# Mutating a nanobody against a Cloacibacillus endopeptidase

The target was a Cloacibacillus protein listed as an endopeptidase, possibly a single domain of it. Its binding site was a mostly helical surface mixing hydrophobic and acidic side chains.

Target sequence: MKNNEEYRKEIAEKNRQRREEEINDLRAVLSSVSGRRFIWRLLERGGVFRSSFNAESDSYTAFNEGRRNLGLLVLNDILEADLDAFTLMQEEAKVQADLAKQEKS

Starting nanobody: DVQLVESGGGVVQPGGSLRLSCVASGYNFSALVLGWYRQAPGKEREKVAHILTDGSAYYADSAKGRFTISRDESKNTVYLQMNSLRPEDTAAYYCRALDLDTFIDYWGQGTLVTVSS

Folding the sequences together gives this model.
Amino acid sequence: MKNNEEYRKEIAEKNRQRREEEINDLRAVLSSVSGRRFIWRLLERGGVFRSSFNAESDSYTAFNEGRRNLGLLVLNDILEADLDAFTLMQEEAKVQADLAKQEKS
Amino acid sequence: DVQLVESGGGVVQPGGSLRLSCVASGYNFSALVLGWYRQAPGKEREKVAHILTDGSAYYADSAKGRFTISRDESKNTVYLQMNSLRPEDTAAYYCRALDLDTFIDYWGQGTLVTVSS
């Protein structure tokens, strides 16, 4: 017969194992150029990289905070899963930005 | 601008211990994700451990159970406690910081660890 402490330890172990599976899935996504580009676009659309949290969008602060919170959760998962992949995504995005600037000038 | 200065490297016997320190300056330490990497001669640099801003720590398989990363906000320092050292741990050890306010990535100059049999 399991007591409450043994039962809580079993739930905690199942949750830890599920988390490892989630993180490994993310590592697989981050292993490809298209996966990294997809995730990067989610971070950008979520407003993760914005310097001002209350920029031009003043109509729905709660909506914008909710969108950004999701982006920050994804960022946190990336940093847990593969810090080196995040740095690679930054470099890849910088190269694309530099190319776009050259085409305009 | 962030500067990272490692210290604590040296020569130890197998089974010995060392504590590496990395002092970070010129910014807000609490916004840094910090890590330790190592590079042995002829090999590529590899992650040993990293620690998030909330103190959550993550380790490479080769470091689990032997190494501990920690951070001290009052001293702007990240540590790597290395126990049960083996000859294969011989490498240059590098401190790394990713600043979450600017998303700029910084590296230290390294400190040499030699584990001689």
């Amino acid at each position: 017969m399991k007591n409450n402490e043994e039962y809580r330890k079993e739930i905690a172990e199942k949750n830890r194992q599920r988390r490892e599976e989630e993180i490994n899935d993310l590592r697989a996504v981050l292993s490809s150029v298209s996966g990294r580009r997809f995730i990067w676009r989610l971070l950008e659309r979520g407003g993760v990289f914005r310097s001002s949290f209350n920029a031009e969008s003043d109509s729905y602060t709660a909506f914008n905070e909710g969108r950004r919170n999701l982006g920050l959760l994804v960022l946190n998962d990336i940093l847990e899963a593969d810090l080196d992949a995040f740095t690679l995504m930054q470099e890849e995005a910088k190269v694309q930005a530099d190319l776009a600037k050259q085409e305009k000038s | 601008d962030v500067q990272l200065v490692e210290s604590g490297g040296g020569v130890v016997q197998p089974g010995g211990s060392l504590r590496l320190s990395c002092v970070a300056s010129g910014y807000n330490f609490s916004a840094l994700v910090l890590g330790w990497y190592r590079q042995a001669p002829g090999k590529e640099r590899e992650k040993v451990a990293h620690i998030l801003t909330d103190g959550s720590a993550y380790y490479a398989d080769s470091a689990k159970g032997r190494f501990t990363i920690s951070r001290d906000e009052s001293k702007n320092t990240v540590y790597l406690q290395m126990n049960s050292l083996r000859p294969e741990d011989t490498a240059a050890y590098y401190c790394r910081a990713l600043d979450l306010d600017t998303f700029i990535d910084y590296w230290g100059q390294g400190t040499l660890v030699t584990v001689s049999s």

Residues are numbered sequentially along each chain, without an antibody numbering scheme. All structures and shifts in binding were computed predictions, and none was checked by experiment. Each step mutated the working design, the best so far, and was compared with it.

1. Y58->K in the nanobody's CDR2 and R96->N in CDR3 made the modelled interface deteriorate sharply. Y58 had packed against and hydrogen-bonded to target E80. R96 had formed a salt bridge with target D84, hydrogen-bonded to T87 and leaned on L83. The variant had no reliable pose, but neutral asparagine could not have kept that salt bridge.

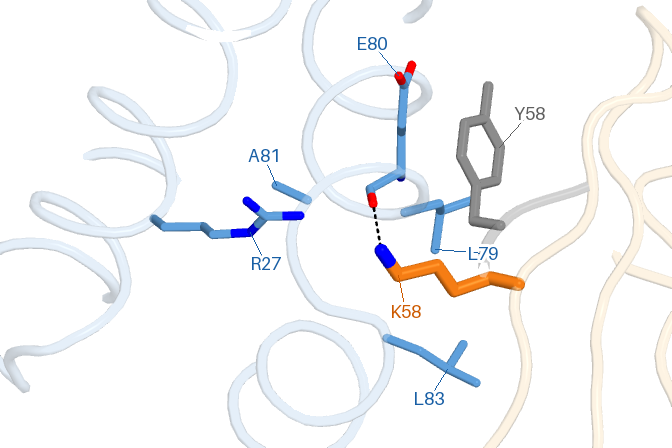
Y58->K near target R27, L79, E80 and L83, with the old side chain gray, the new one orange and target residues blue. Here and below, any dashes link polar atoms that lie close in one sampled model; the text follows the consensus of the predictions, so the two can differ.

2. With L34->F in CDR1, T53->P in CDR2 and I104->K in CDR3, the nanobody came out behind in the prediction. None of these positions touched the target steadily, before or after. Binder D105 lost its hydrogen bond to target T87, so the effect may have been indirect.

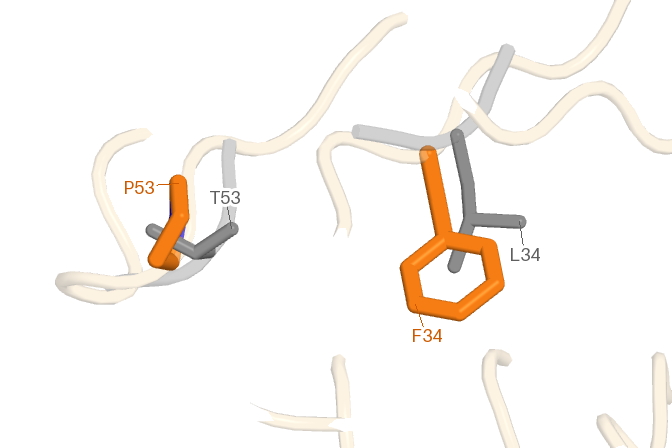
L34->F and T53->P, with no target residue close enough to draw.

3. The CDR3 pair F103->W and D105->E was predicted to bind far worse. F103 had nestled against target F49, L75 and F86, its backbone hydrogen-bonded to Q90, while D105 had bonded to T87. Both replacements were larger and may have fitted poorly, though no dependable pose emerged to show it.

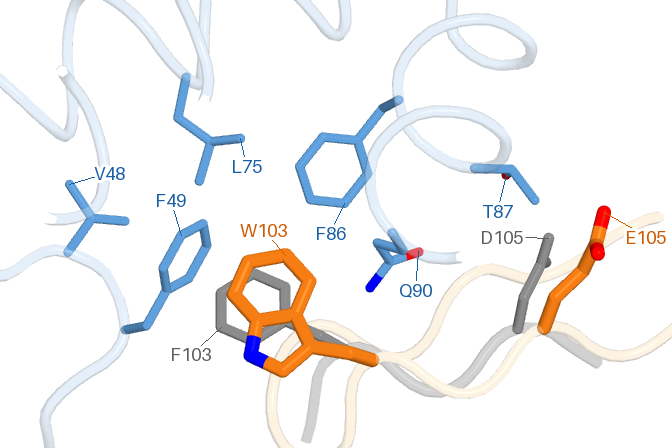
F103->W and D105->E beside target F49, L75, F86, T87 and Q90.

4. Predicted binding was reduced by D54->S and S56->T in CDR2. Neither original residue had a steady partner on the target, and the variant could not be placed with confidence, so the contacts left this result unexplained.

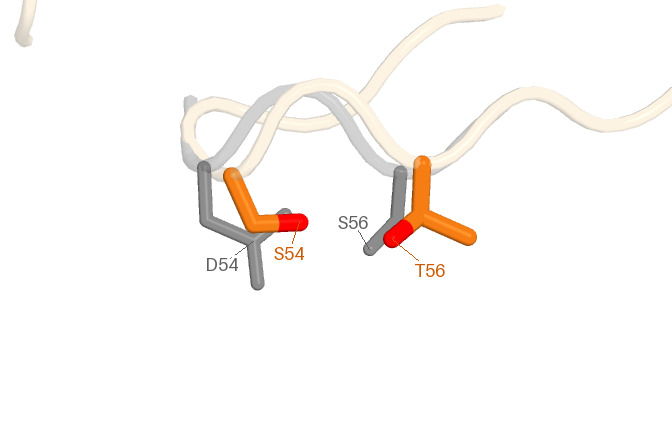
D54->S and S56->T, with no target residue within drawing range.

5. R96->K, L100->D and F103->I, all in CDR3, came out far behind in the prediction. No trustworthy pose remained. Lysine kept the charge facing target D84 but lacked arginine's broad hydrogen-bonding head. Aspartate put a charge where leucine had touched target L79, and isoleucine removed the aromatic ring. Any of these could have contributed.

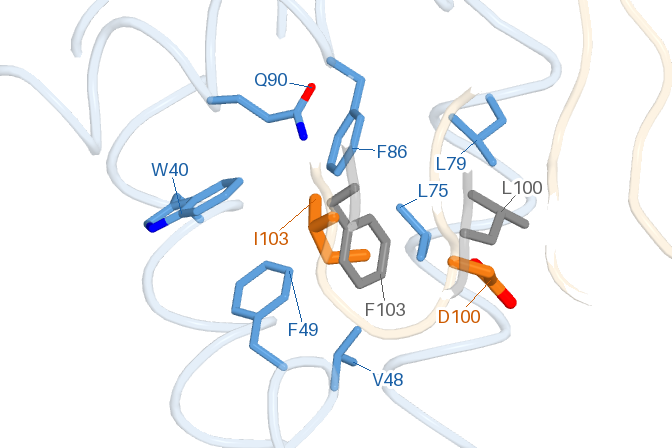
F103->I and L100->D near target F49, L75, L79 and F86.

6. The modelled interface deteriorated badly with L98->M and L100->D, again without a reliable pose. The leucines had rested on target F86 and L79, respectively. Methionine was the milder change, while aspartate, which is costly to shield from water, seemed a poor partner for L79.

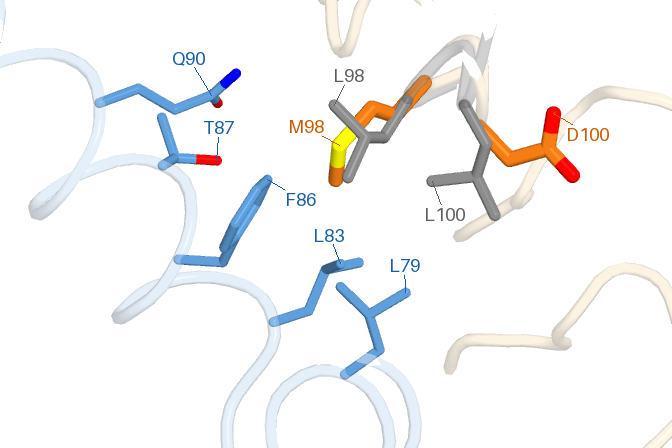
L98->M and L100->D beside target L79, L83 and F86.

7. Combining L52->N in CDR2 with F103->I greatly reduced predicted binding. Binder L52 had covered part of target L79, and F103 had engaged the patch around target F49. The new pose was uncertain, but a polar amide and a smaller, branched side chain plausibly covered these oily surfaces less well.

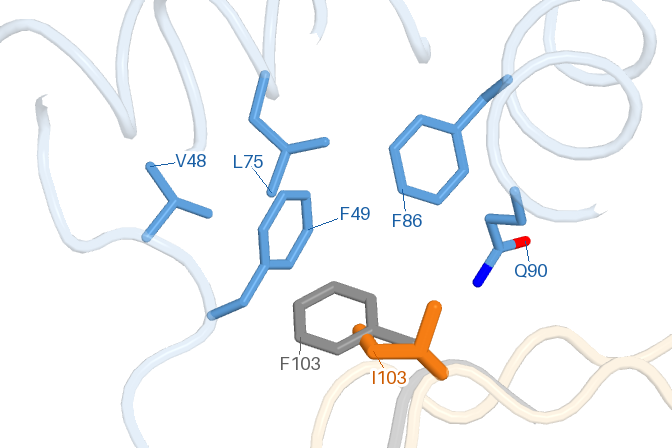
F103->I laid onto the earlier pose, near target F49, L75 and F86.

8. Y58->S with L100->R left predicted binding about unchanged, and the working design was retained. Serine gave up tyrosine's side-chain contacts with target E80 but hydrogen-bonded to its backbone. Arginine still lay against target L79, probably through its hydrocarbon stem, so position 100 could tolerate a charge on a long side chain. Binder L52 gained contact with E80, while D105 lost its bond to T87.

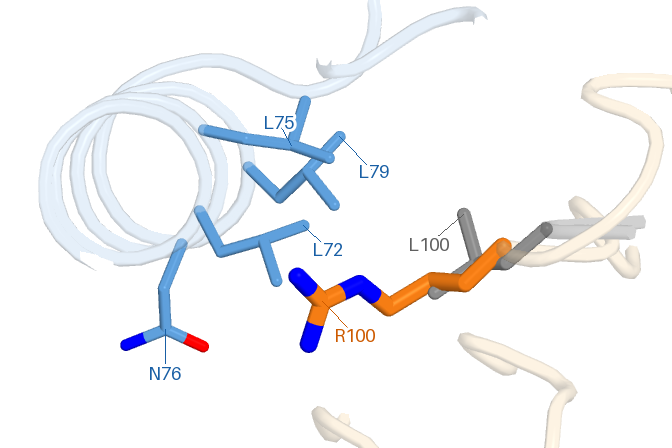
L100->R beside target L72, L75, N76 and L79.

9. The variant carrying R96->S and F103->Y was predicted to bind much worse and had no convincing pose. Serine could not replace the salt bridge to target D84, and tyrosine brought a hydroxyl to a hydrophobic patch. The two effects could not be separated.

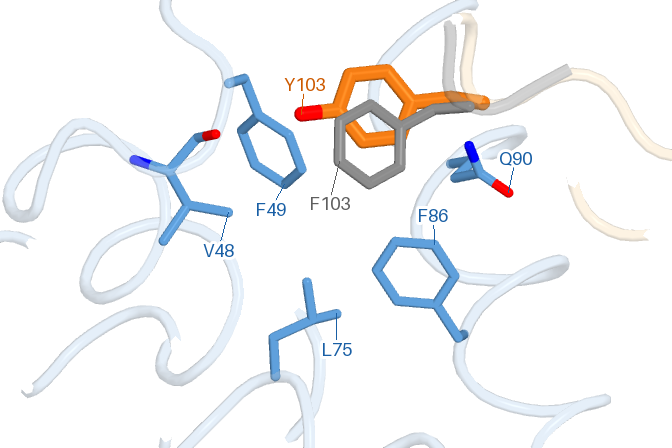
F103->Y laid onto the earlier pose, near target F49, L75 and F86.

10. With L52->Q and D105->S, the modelled interface improved, and this became the working design. Glutamine only grazed target N76, L79 and E80, and serine dropped the bond to T87. Binder V33 also lost its packing against L83, and L100 loosened on L79. These losses did not explain the gain. One possibility was that removing D105's negative charge suited a site containing acidic D84.

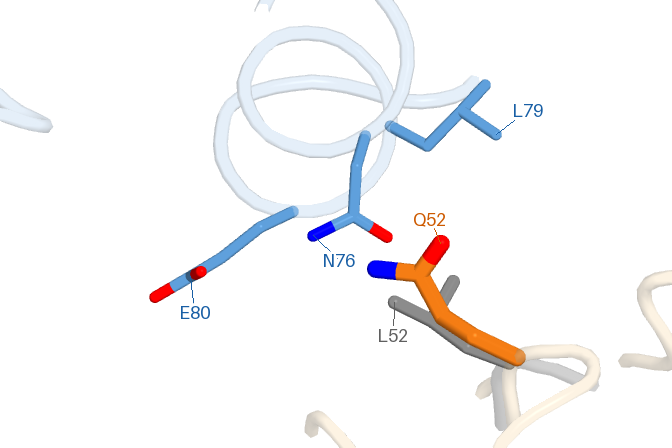
L52->Q beside target N76, L79 and E80.

11. L98->R and L100->G put the nanobody far behind in the prediction, with no dependable pose. Arginine introduced a charge where leucine had met target F86. Glycine removed a side chain that by then only brushed L79, and it may also have made CDR3 too flexible.

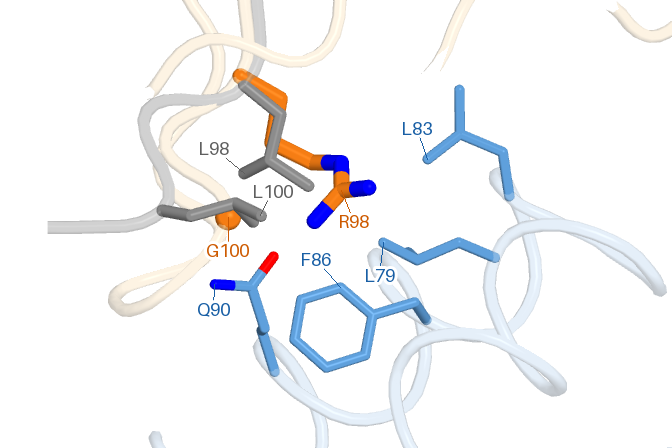
L98->R and L100->G laid onto the earlier pose, near target L79, L83 and F86.

12. Predicted binding fell steeply with V33->I, Y58->S and F103->M. Binder V33 had only skimmed target L79, Y58 had held E80, and F103 had touched V48 as well as F49, L75 and F86. The variant's placement was unreliable. Since S58 had been tolerated in step 8, suspicion fell more on the lost phenylalanine ring.

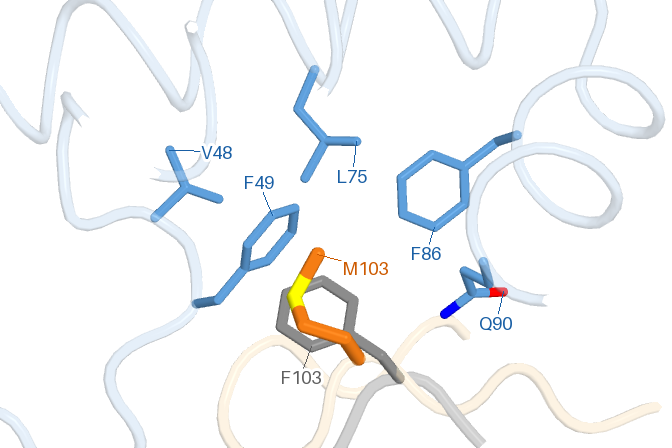
F103->M near target V48, F49, L75 and F86.

13. Y58->F, L98->K and L100->Y together were predicted to bind far worse, and no credible pose was found. Phenylalanine lacked the hydroxyl for bonding to target E80, lysine put a charge by F86, and tyrosine added bulk near L79. Each was a possible cause.

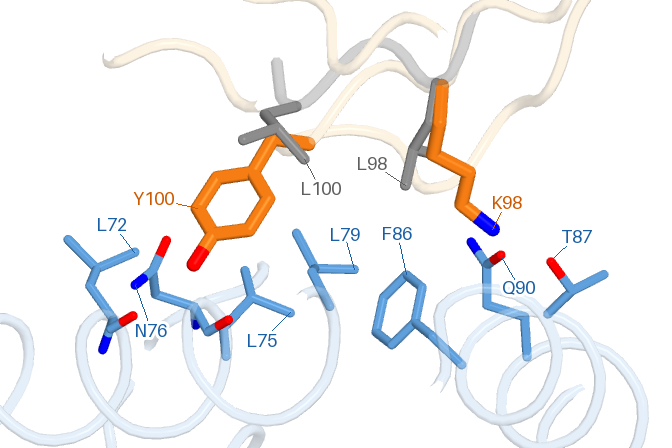
L100->Y and L98->K laid onto the earlier pose, near target L75, L79 and F86.

14. After H50->N in CDR2, L100->M and F103->W, the modelled interface deteriorated severely. Binder H50 had hydrogen-bonded to the backbone of target L79 and packed against L83, a double role that the smaller asparagine might not fill. As in step 3, a variant with tryptophan at 103 had no reliable pose.

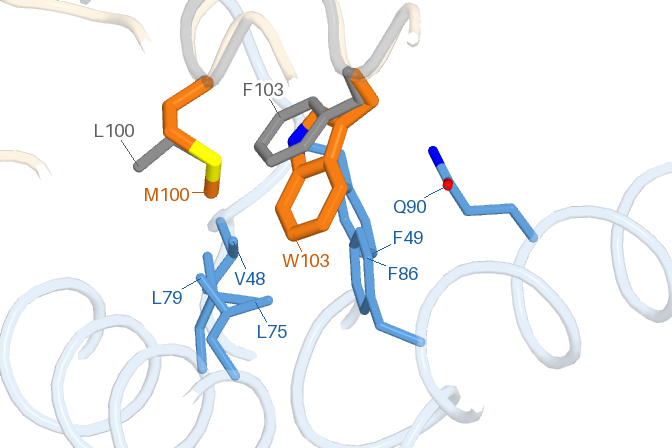
F103->W and L100->M laid onto the earlier pose, near target F49, L75, L79 and F86.

15. V33->I plus Y58->H came out behind in the prediction. Isoleucine reached target L79 and L83, and binder Q52 gained hydrogen bonds to N76 and the E80 backbone. Histidine still lay against E80 but lost tyrosine's hydrogen bond. That loss may have mattered, and the added contacts did not translate into a better design.

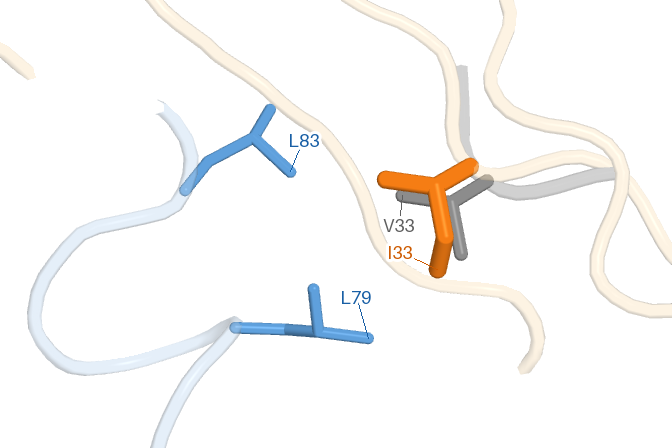
V33->I beside target L79 and L83.

16. Q52->L and F103->V reduced predicted binding drastically, leaving the pose uncertain. Leucine had already sat against target L79 in the starting design, so valine was the likelier cause. It was probably too small to span target V48, F49, L75 and F86.

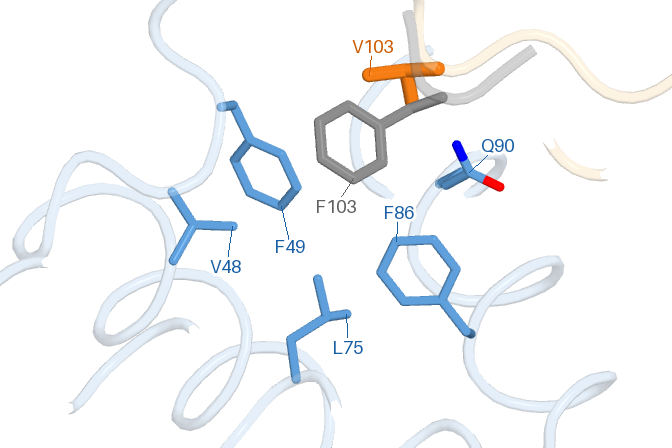
F103->V laid onto the earlier pose, near target V48, F49, L75 and F86.

17. The CDR2 trio Q52->L, S56->V and Y58->R was predicted to bind better and became the working design. Leucine turned glancing contacts into packing against target L79 and E80, and valine touched E80 where serine had no steady partner. Arginine formed salt bridges with target E20 and E80 and packed against I23 and E80, which apparently offset its closeness to the positive R19 and R27. Binder V33 and L100 regained their packing, and H50 bonded to the E80 backbone. No single mutation could be credited.

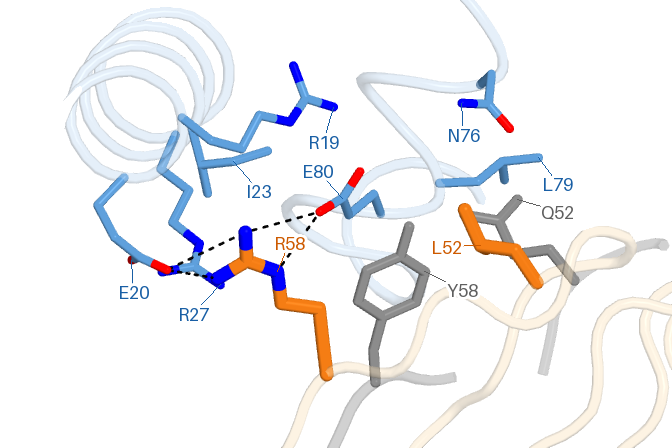
Y58->R and Q52->L among target R19, E20, I23, R27, L79 and E80.

18. With L34->F, V56->T and R58->Y, the nanobody came out well behind in the prediction, with no dependable pose. Tyrosine could not make arginine's salt bridges to target E20 and E80, and threonine made the neighbouring contact more polar. F34 had also appeared in step 2's setback and might have disturbed the fold.

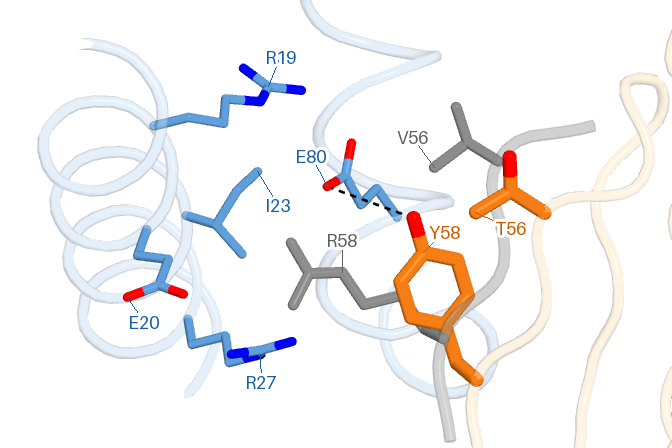
R58->Y and V56->T near target R19, E20, I23, R27 and E80.

19. Predicted binding was essentially unchanged by L32->Y, T53->P and D54->S, which were not carried forward. None of these positions held a steady target contact in either form, although binder L52 slipped off target L79. This hinted that P53 and S54 were not the main problems in steps 2 and 4, albeit in a different background.

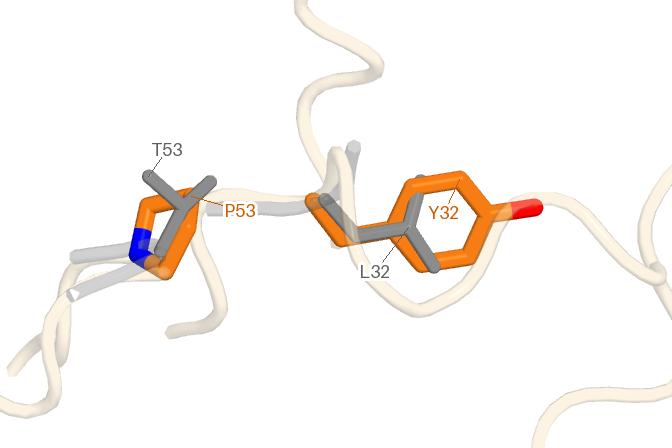
L32->Y and T53->P, with no target residue near enough to show.

The best design overall came from step 17. It differed from the start by S56->V, Y58->R and D105->S, had a confidently modelled interface, and was predicted to bind far better.

Final nanobody: DVQLVESGGGVVQPGGSLRLSCVASGYNFSALVLGWYRQAPGKEREKVAHILTDGVARYADSAKGRFTISRDESKNTVYLQMNSLRPEDTAAYYCRALDLDTFISYWGQGTLVTVSS

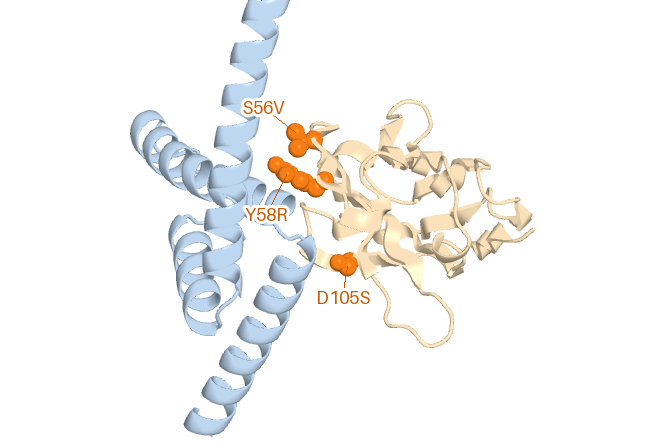
The final complex, with the target pale blue, the nanobody pale orange and the side chains that differ from the start as orange spheres.

The predictions favored a hydrophobic centre bordered by matched charges. In the binder's CDR3, that meant phenylalanine at 103 against target F49, L75 and F86, leucine at 98 against F86, and arginine at 96 for D84 and T87. Position 100 suited a side chain able to lie along L79, such as leucine or arginine. Framework Y37 also hydrogen-bonded to D84, though it was never varied.

In CDR2, the predictions favored leucine at 52 and valine at 56 around target L79 and E80, together with arginine at 58 bridging E20 and E80. Binder H50 bonded to the target backbone and, with V33, covered L83. The bond from position 105 to T87 appeared dispensable.

The changes to avoid were replacing F103, R96 or L98, and putting aspartate or glycine at 100. Every variant that did so was predicted to bind far worse, although each also carried other mutations.